# Mutating a minibinder against a CheW-like domain

The target was a CheW-like domain-containing protein from unclassified Nitrosomonadales, possibly one domain of a longer chain. Its site spanned strands, loops and short helices, mixing nonpolar patches with charged side chains.

Target: MAESNAWILDFGQHFTAAVGAREVLHLLDVHSTFLVPCTPKYCNSVVAWRDRLLPVMDMASRLGGMTQQAKFIAVVGYQQRRGEYPQFGALLLSSPPLQATVNDEQACKLPENAQVWNGLAMACFDFHGEAVPVLDINRLFNTAPISA

Starting 64-residue binder: MLSSSRSRLARVLDRSEDINFDISDESEEDSENLSVSIKSLKSRKAIRKYVRRWRRRFKGDLSQ

All structures and outcomes were computed, and none was measured experimentally. Each candidate was built on and compared with the best design so far, and its mutations were discarded unless stated otherwise. Mutated residues belong to the binder, and their contact partners to the target.

## 1. Position 35

The mutation was S to N at position 35, where the loop serine hydrogen-bonded to target R52 and the F88 backbone. It was predicted to be beneficial and was kept. Asparagine bonded to the backbones of both target L53 and F88, suggesting that its longer amide bridged the two strands.

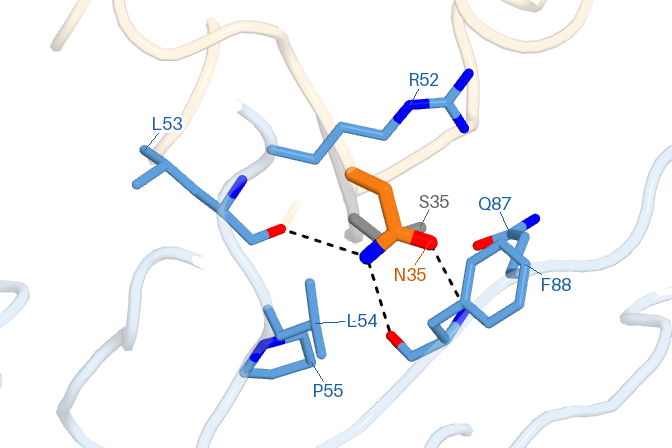
S to N at position 35 near target R52, L53 and F88, with the old side chain gray, the new one orange and the target blue. Here and below, any dashes link polar atoms that lie close in one sampled model; the description keeps to bonds found in a majority of the models.

## 2. Positions 7, 10, 15 and 54

The mutations were S to Y at position 7, A to Y at 10, R to N at 15 and W to I at 54. S7 bonded to target D104, A10 grazed it, R15 paired with D136, and W54 covered V36, T39, C43, V46 and P55. The candidate underperformed in silico. The bond and salt bridge disappeared, and I54 reached only target V36, probably being too small for that patch.

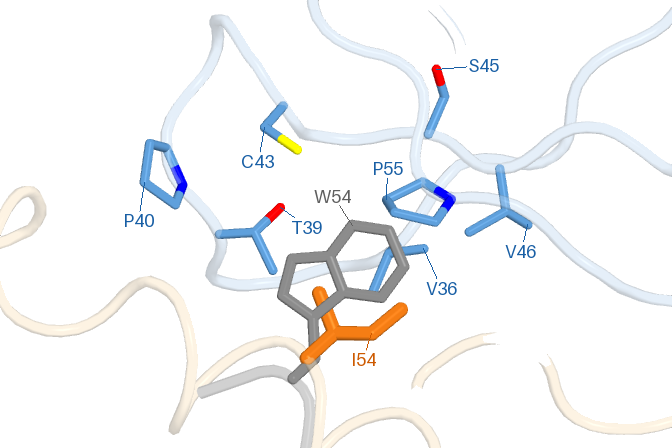
W to I at position 54 near target V36, C43, V46 and P55.

## 3. Positions 1, 13 and 36

This candidate changed M to S at position 1, L to I at 13 and V to P at 36. M1 was free, L13 lay against target S4, V102 and V134, and binder V36 packed and paired backbones with L53. The set was computed to be favorable and was carried forward. I13 kept the same partners and P36 only the backbone bond, leaving the gain unexplained.

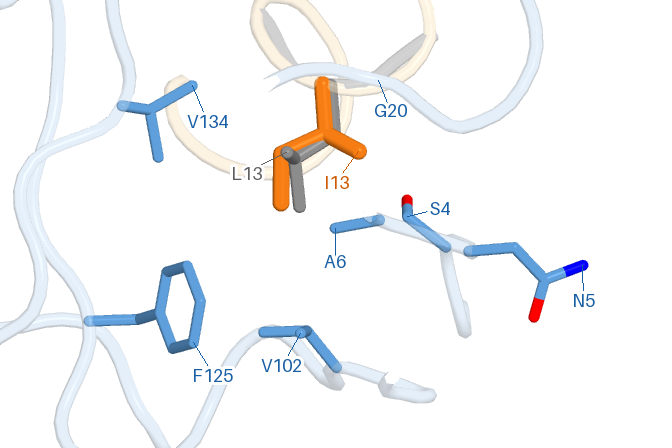
L to I at position 13 near target S4, V102 and V134.

## 4. Positions 9, 24 and 59

L became F at position 9, S became F at 24 and K became L at 59. L9 touched target V102, A107 and F125, S24 met R52 and Y85, and K59 brushed T143. The combination was predicted to impair binding. All three replacements made more contacts, but binder I23 lost target W49, R50 and R52, possibly displaced by F24.

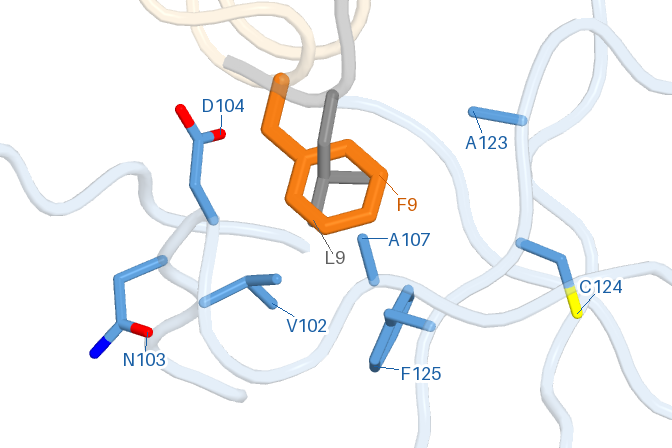
L to F at position 9 near target V102, A107 and F125.

## 5. Positions 54 and 60

The mutations were W to Y at position 54, on the third helix over the target V46 patch, and G to L at 60, whose backbone bonded to target T143. The pair was predicted to improve binding and was retained. Y54 preserved the packing and bonded to the target C43 and S45 backbones, while L60 reached T39 and P40. Either addition could have helped.

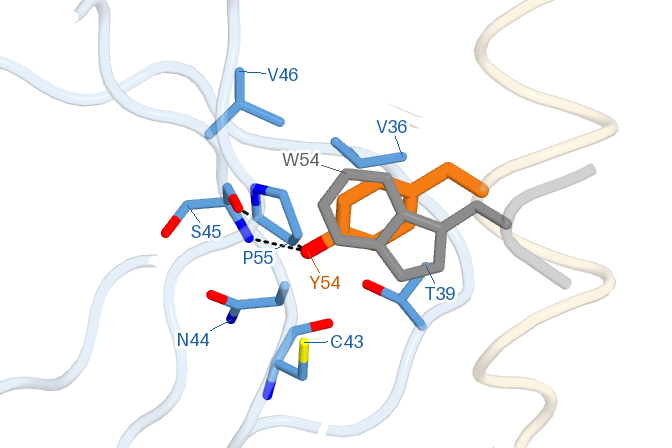
W to Y at position 54 near target C43, S45 and V46.

## 6. Positions 15, 19, 28 and 34

This set changed R to L at position 15, I to T at 19, E to M at 28 and L to Y at 34. R15 and E28 formed salt bridges with target D136 and R52, while I19 rested on Q79 and L34 on P55. It was predicted to be severely damaging. No reliable binding arrangement emerged, and removing both charge pairs was one possible cause.

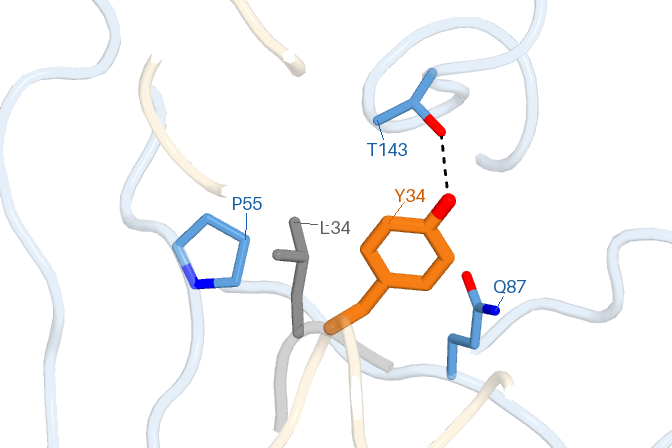
L to Y at position 34 near target P55 and Q87.

## 7. Positions 13, 16, 35 and 62

The changes were I to L at position 13, S to A at 16, N to S at 35 and L to F at 62. I13 touched target V102 and V134, S16 bonded to E23, N35 bridged L53 and F88, and L62 was free. The result was predicted to be neutral. Bonds to target E23 and L53 were lost, perhaps offset by new packing on R22.

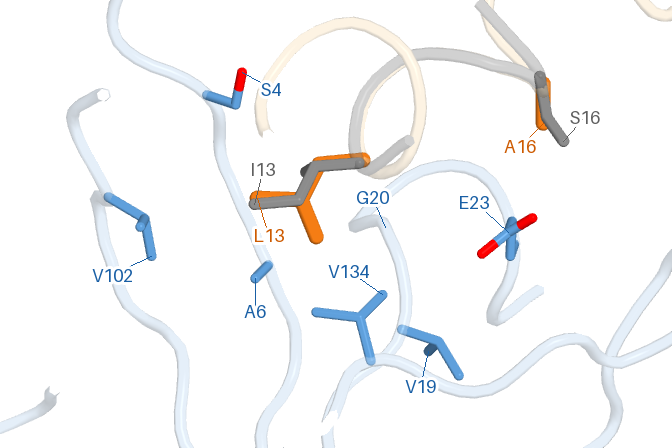
I to L at position 13 and S to A at 16 near target E23, V102 and V134.

## 8. Positions 14, 17, 36 and 57

D became E at position 14, E became K at 17, P became K at 36 and R became H at 57. The original residues hydrogen-bonded to target S4, R22, L53 and F141, respectively. The candidate was computed to be highly unfavorable. Its placement on the target was too uncertain to identify a cause.

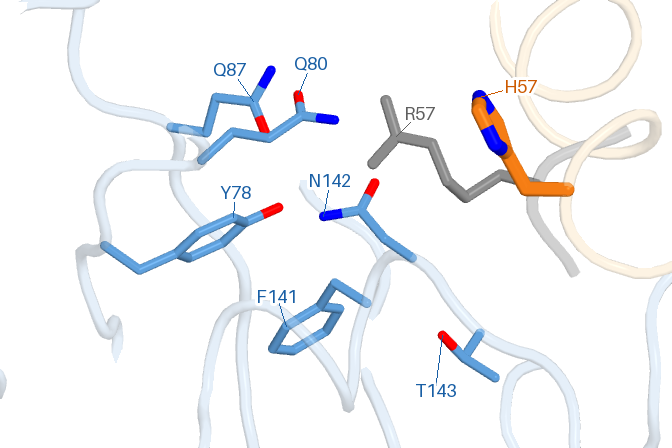
R to H at position 57 near target F141, N142 and T143.

## 9. Positions 28, 32 and 49

The mutations were E to D at positions 28 and 32, and K to R at 49. E28 paired with target R52, E32 bonded to Q80 and Q87, and K49 had no steady partner. They were predicted to be tolerated, with little change. D32 lost target Q80, but D28 kept its salt bridge, suggesting that either acid served there.

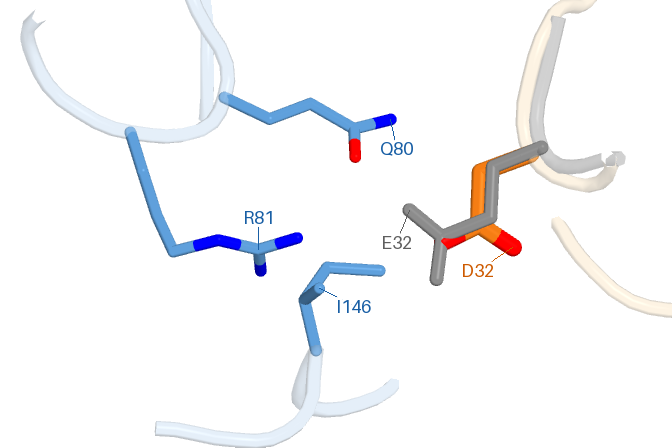
E to D at position 32 near target Q80 and R81.

## 10. Positions 9 and 37

This candidate changed L to K at position 9, against target A107 and F125, and S to D at 37, which grazed D51 and R52. The pair was predicted to be deleterious. K9 made no lasting contact, and binder V12 moved from target M122, A123 and V134 toward A107. A charge probably suited this nonpolar surface poorly.

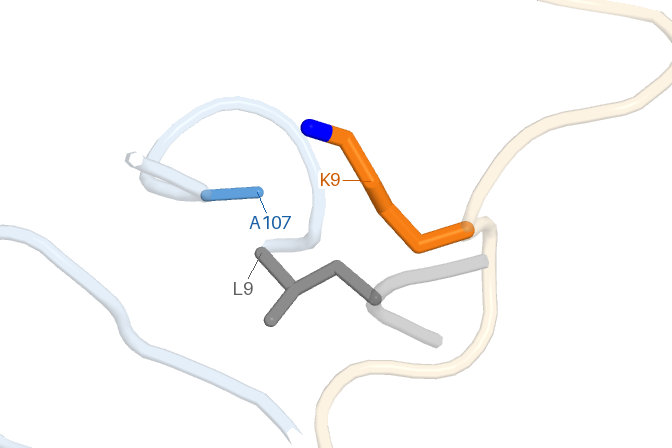
L to K at position 9 near target A107, with the old binder overlaid on the new pose.

## 11. Positions 12 and 25

V became A at position 12, against target M122, A123 and V134, and D became S at 25, previously paired with R52. The effect was predicted to be neutral. A12 retained only target M122 and the salt bridge vanished, so neither lost interaction appeared essential.

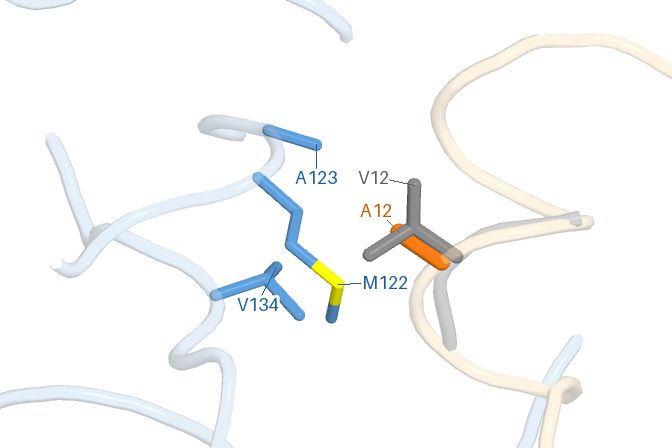
V to A at position 12 near target M122, A123 and V134.

## 12. Positions 25, 28, 36 and 54

The changes were D to S at position 25, E to D at 28, P to V at 36 and Y to F at 54. Both acids paired with target R52, P36 bonded to L53, and Y54 covered the V46 patch. The candidate outperformed the best design so far in silico and replaced it. D28 kept its salt bridge, binder V36 restored packing on target L53, and F54 covered the same patch without hydrogen bonds. Nonpolar fit may have mattered more than those bonds.

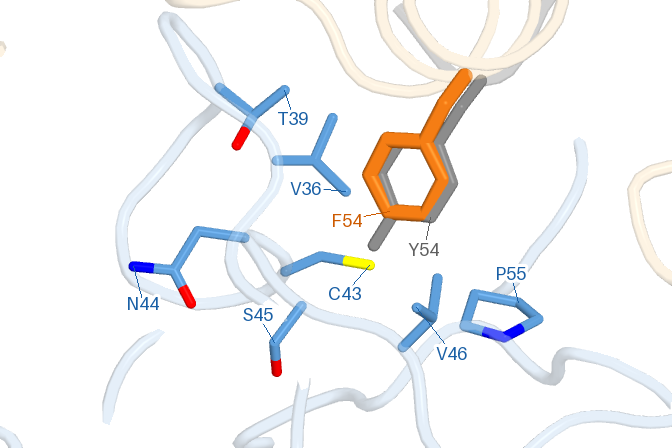
Y to F at position 54 near target V36, C43, V46 and P55.

## 13. Positions 10, 28 and 54

This set changed A to R at position 10, D to E at 28 and F to W at 54. A10 grazed target S4 and D104, D28 paired with R52, and F54 covered the V46 patch. It was predicted to impair binding greatly. W54 kept its packing and R10 gained contacts around target S4, but binder E28 and I23 lost R52. Since W54 and E28 had both served earlier, R10 was a plausible but unproven cause.

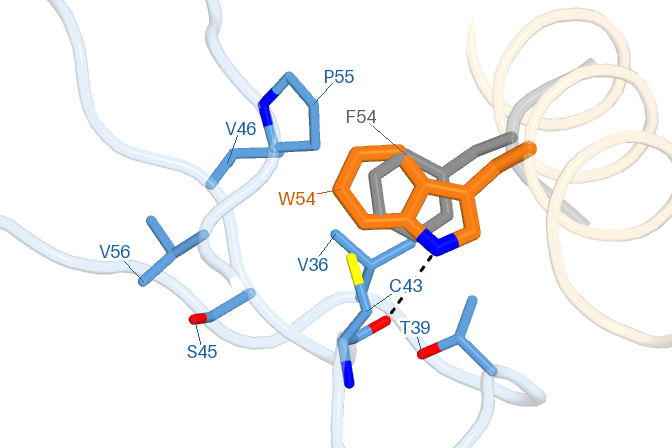
F to W at position 54 near target C43, V46 and P55.

## 14. Positions 26, 55 and 64

E became D at position 26, R became Y at 55 and Q became E at 64. E26 brushed target Y85, R55 lay along P37 and C38, and Q64 was free. The candidate underperformed by a wide margin in silico. Y55 only skimmed the target loop, and binder R15 and D30 lost their bonds to target D136 and Y85, which may have contributed.

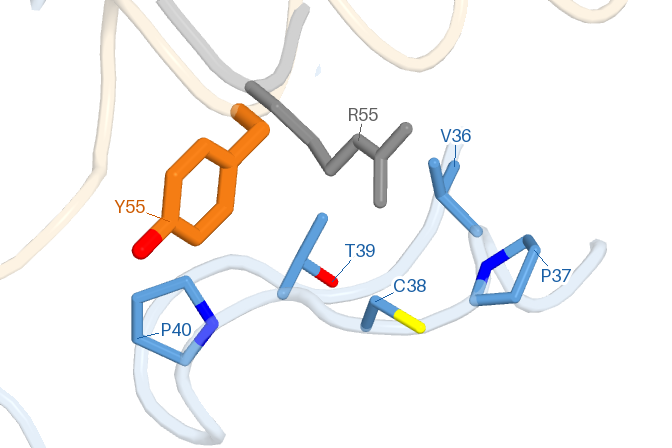
R to Y at position 55 near target P37, C38 and T39.

## 15. Positions 15, 17 and 55

The mutations were R to Q at position 15, E to H at 17 and R to L at 55. R15 met target M122 and D136, the E17 backbone bonded to R22, and R55 touched P37 and C38. They were predicted to be strongly deleterious. H17 kept the backbone bond and L55 shifted to target C38 and T39. Uncharged Q15 lost the salt bridge, a likely cost.

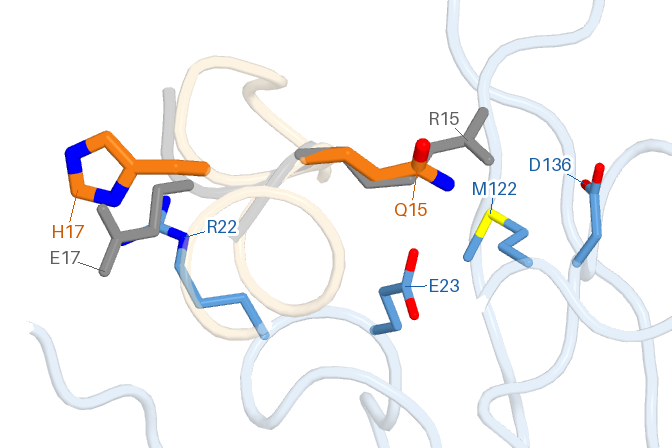
R to Q at position 15 and E to H at 17 near target R22, M122 and D136.

## 16. Positions 7, 10, 13 and 60

This candidate changed S to L at position 7, A to I at 10, I to R at 13 and L to D at 60. S7 and A10 grazed target D104, I13 sat on V102 and V134, and L60 on C38, T39 and P40. It was computed to be very unfavorable. The binder shifted, with R13 leaving its patch and D60 losing contact, probably because charges had replaced nonpolar anchors.

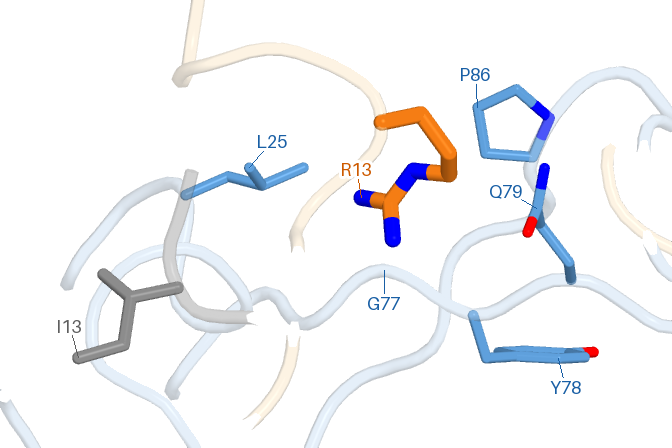
I to R at position 13 near target L25, Q79 and P86, with the old binder overlaid on the new pose.

## 17. Positions 15 and 36

R became K at position 15, previously paired with target D136, and V became P at 36, against target L53. The pair was predicted to be damaging. K15 paired with target E23 instead, and P36 gave up side-chain packing. Proline had appeared in an earlier favorable candidate, so the lost D136 pairing seemed the likelier cause.

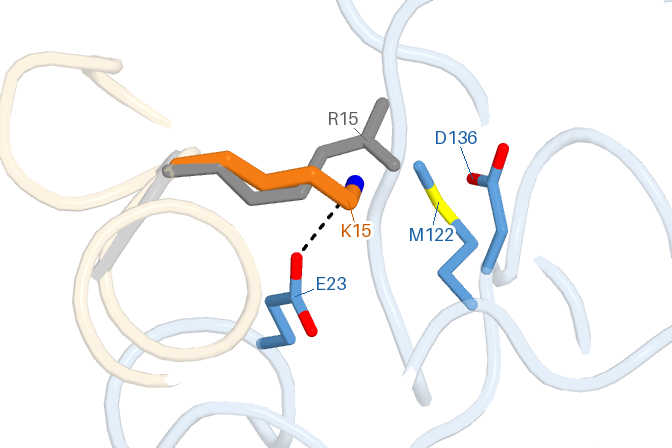
R to K at position 15 near target E23, M122 and D136.

## 18. Positions 9, 21 and 36

The changes were L to I at position 9, F to L at 21 and V to A at 36. L9 touched target A107 and F125, F21 nestled among L25, Y78, P86 and F88, and binder V36 met L53. The set was predicted to impair binding severely. No dependable complex was obtained, perhaps because three nonpolar contacts were reshaped together.

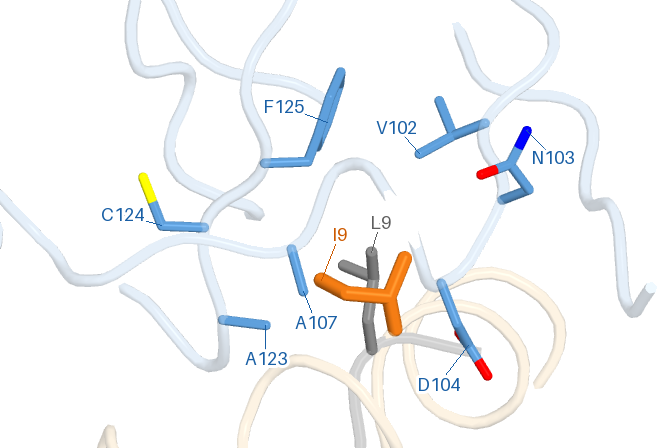
L to I at position 9 near target A107 and F125.

## The resulting design and the target's preferences

Candidate 12 was the best overall and far outperformed the start in silico, with a confidently modelled interface. It differed from the start by S1, I13, S25, D28, N35, F54 and L60.

Final binder: SLSSSRSRLARVIDRSEDINFDISSESDEDSENLNVSIKSLKSRKAIRKYVRRFRRRFKLDLSQ

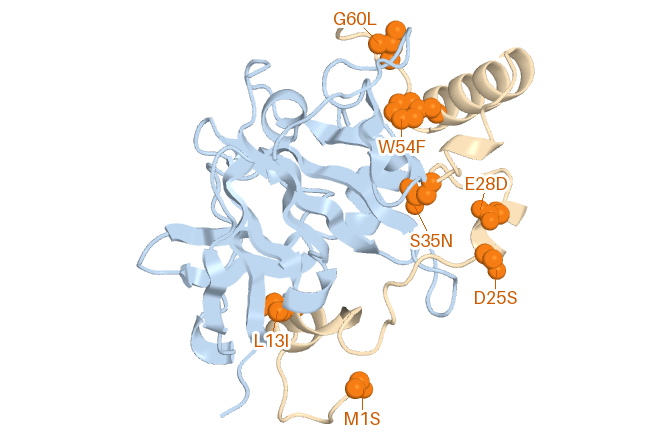
The final complex, with the target pale blue, the binder pale orange and side chains differing from the start as orange spheres.

The predictions favored an extended binder with several nonpolar anchors, although only the mutation at position 35 was tested alone. On the first helix, they favored leucine at 9 against target A107 and F125, isoleucine or leucine at 13 against V102 and V134, and arginine at 15 for D136. In the middle, they favored keeping F21 among target L25, Y78 and F88, an acid at 28 for R52, asparagine at 35, and backbone pairing from 36 and 38 to L53 and D51. Near the C-terminus, they favored an aromatic ring at 54 over target V46 and P55, arginine at 55 beside P37 and C38, and leucine at 60 on T39 and P40.

The changes to avoid, judging from combined mutations, were charges at binder positions 9, 13 and 60, replacement of R15 or R55, a smaller aliphatic residue at 54, and added bulk at 10 or 24. Extra contacts alone did not ensure better predicted binding.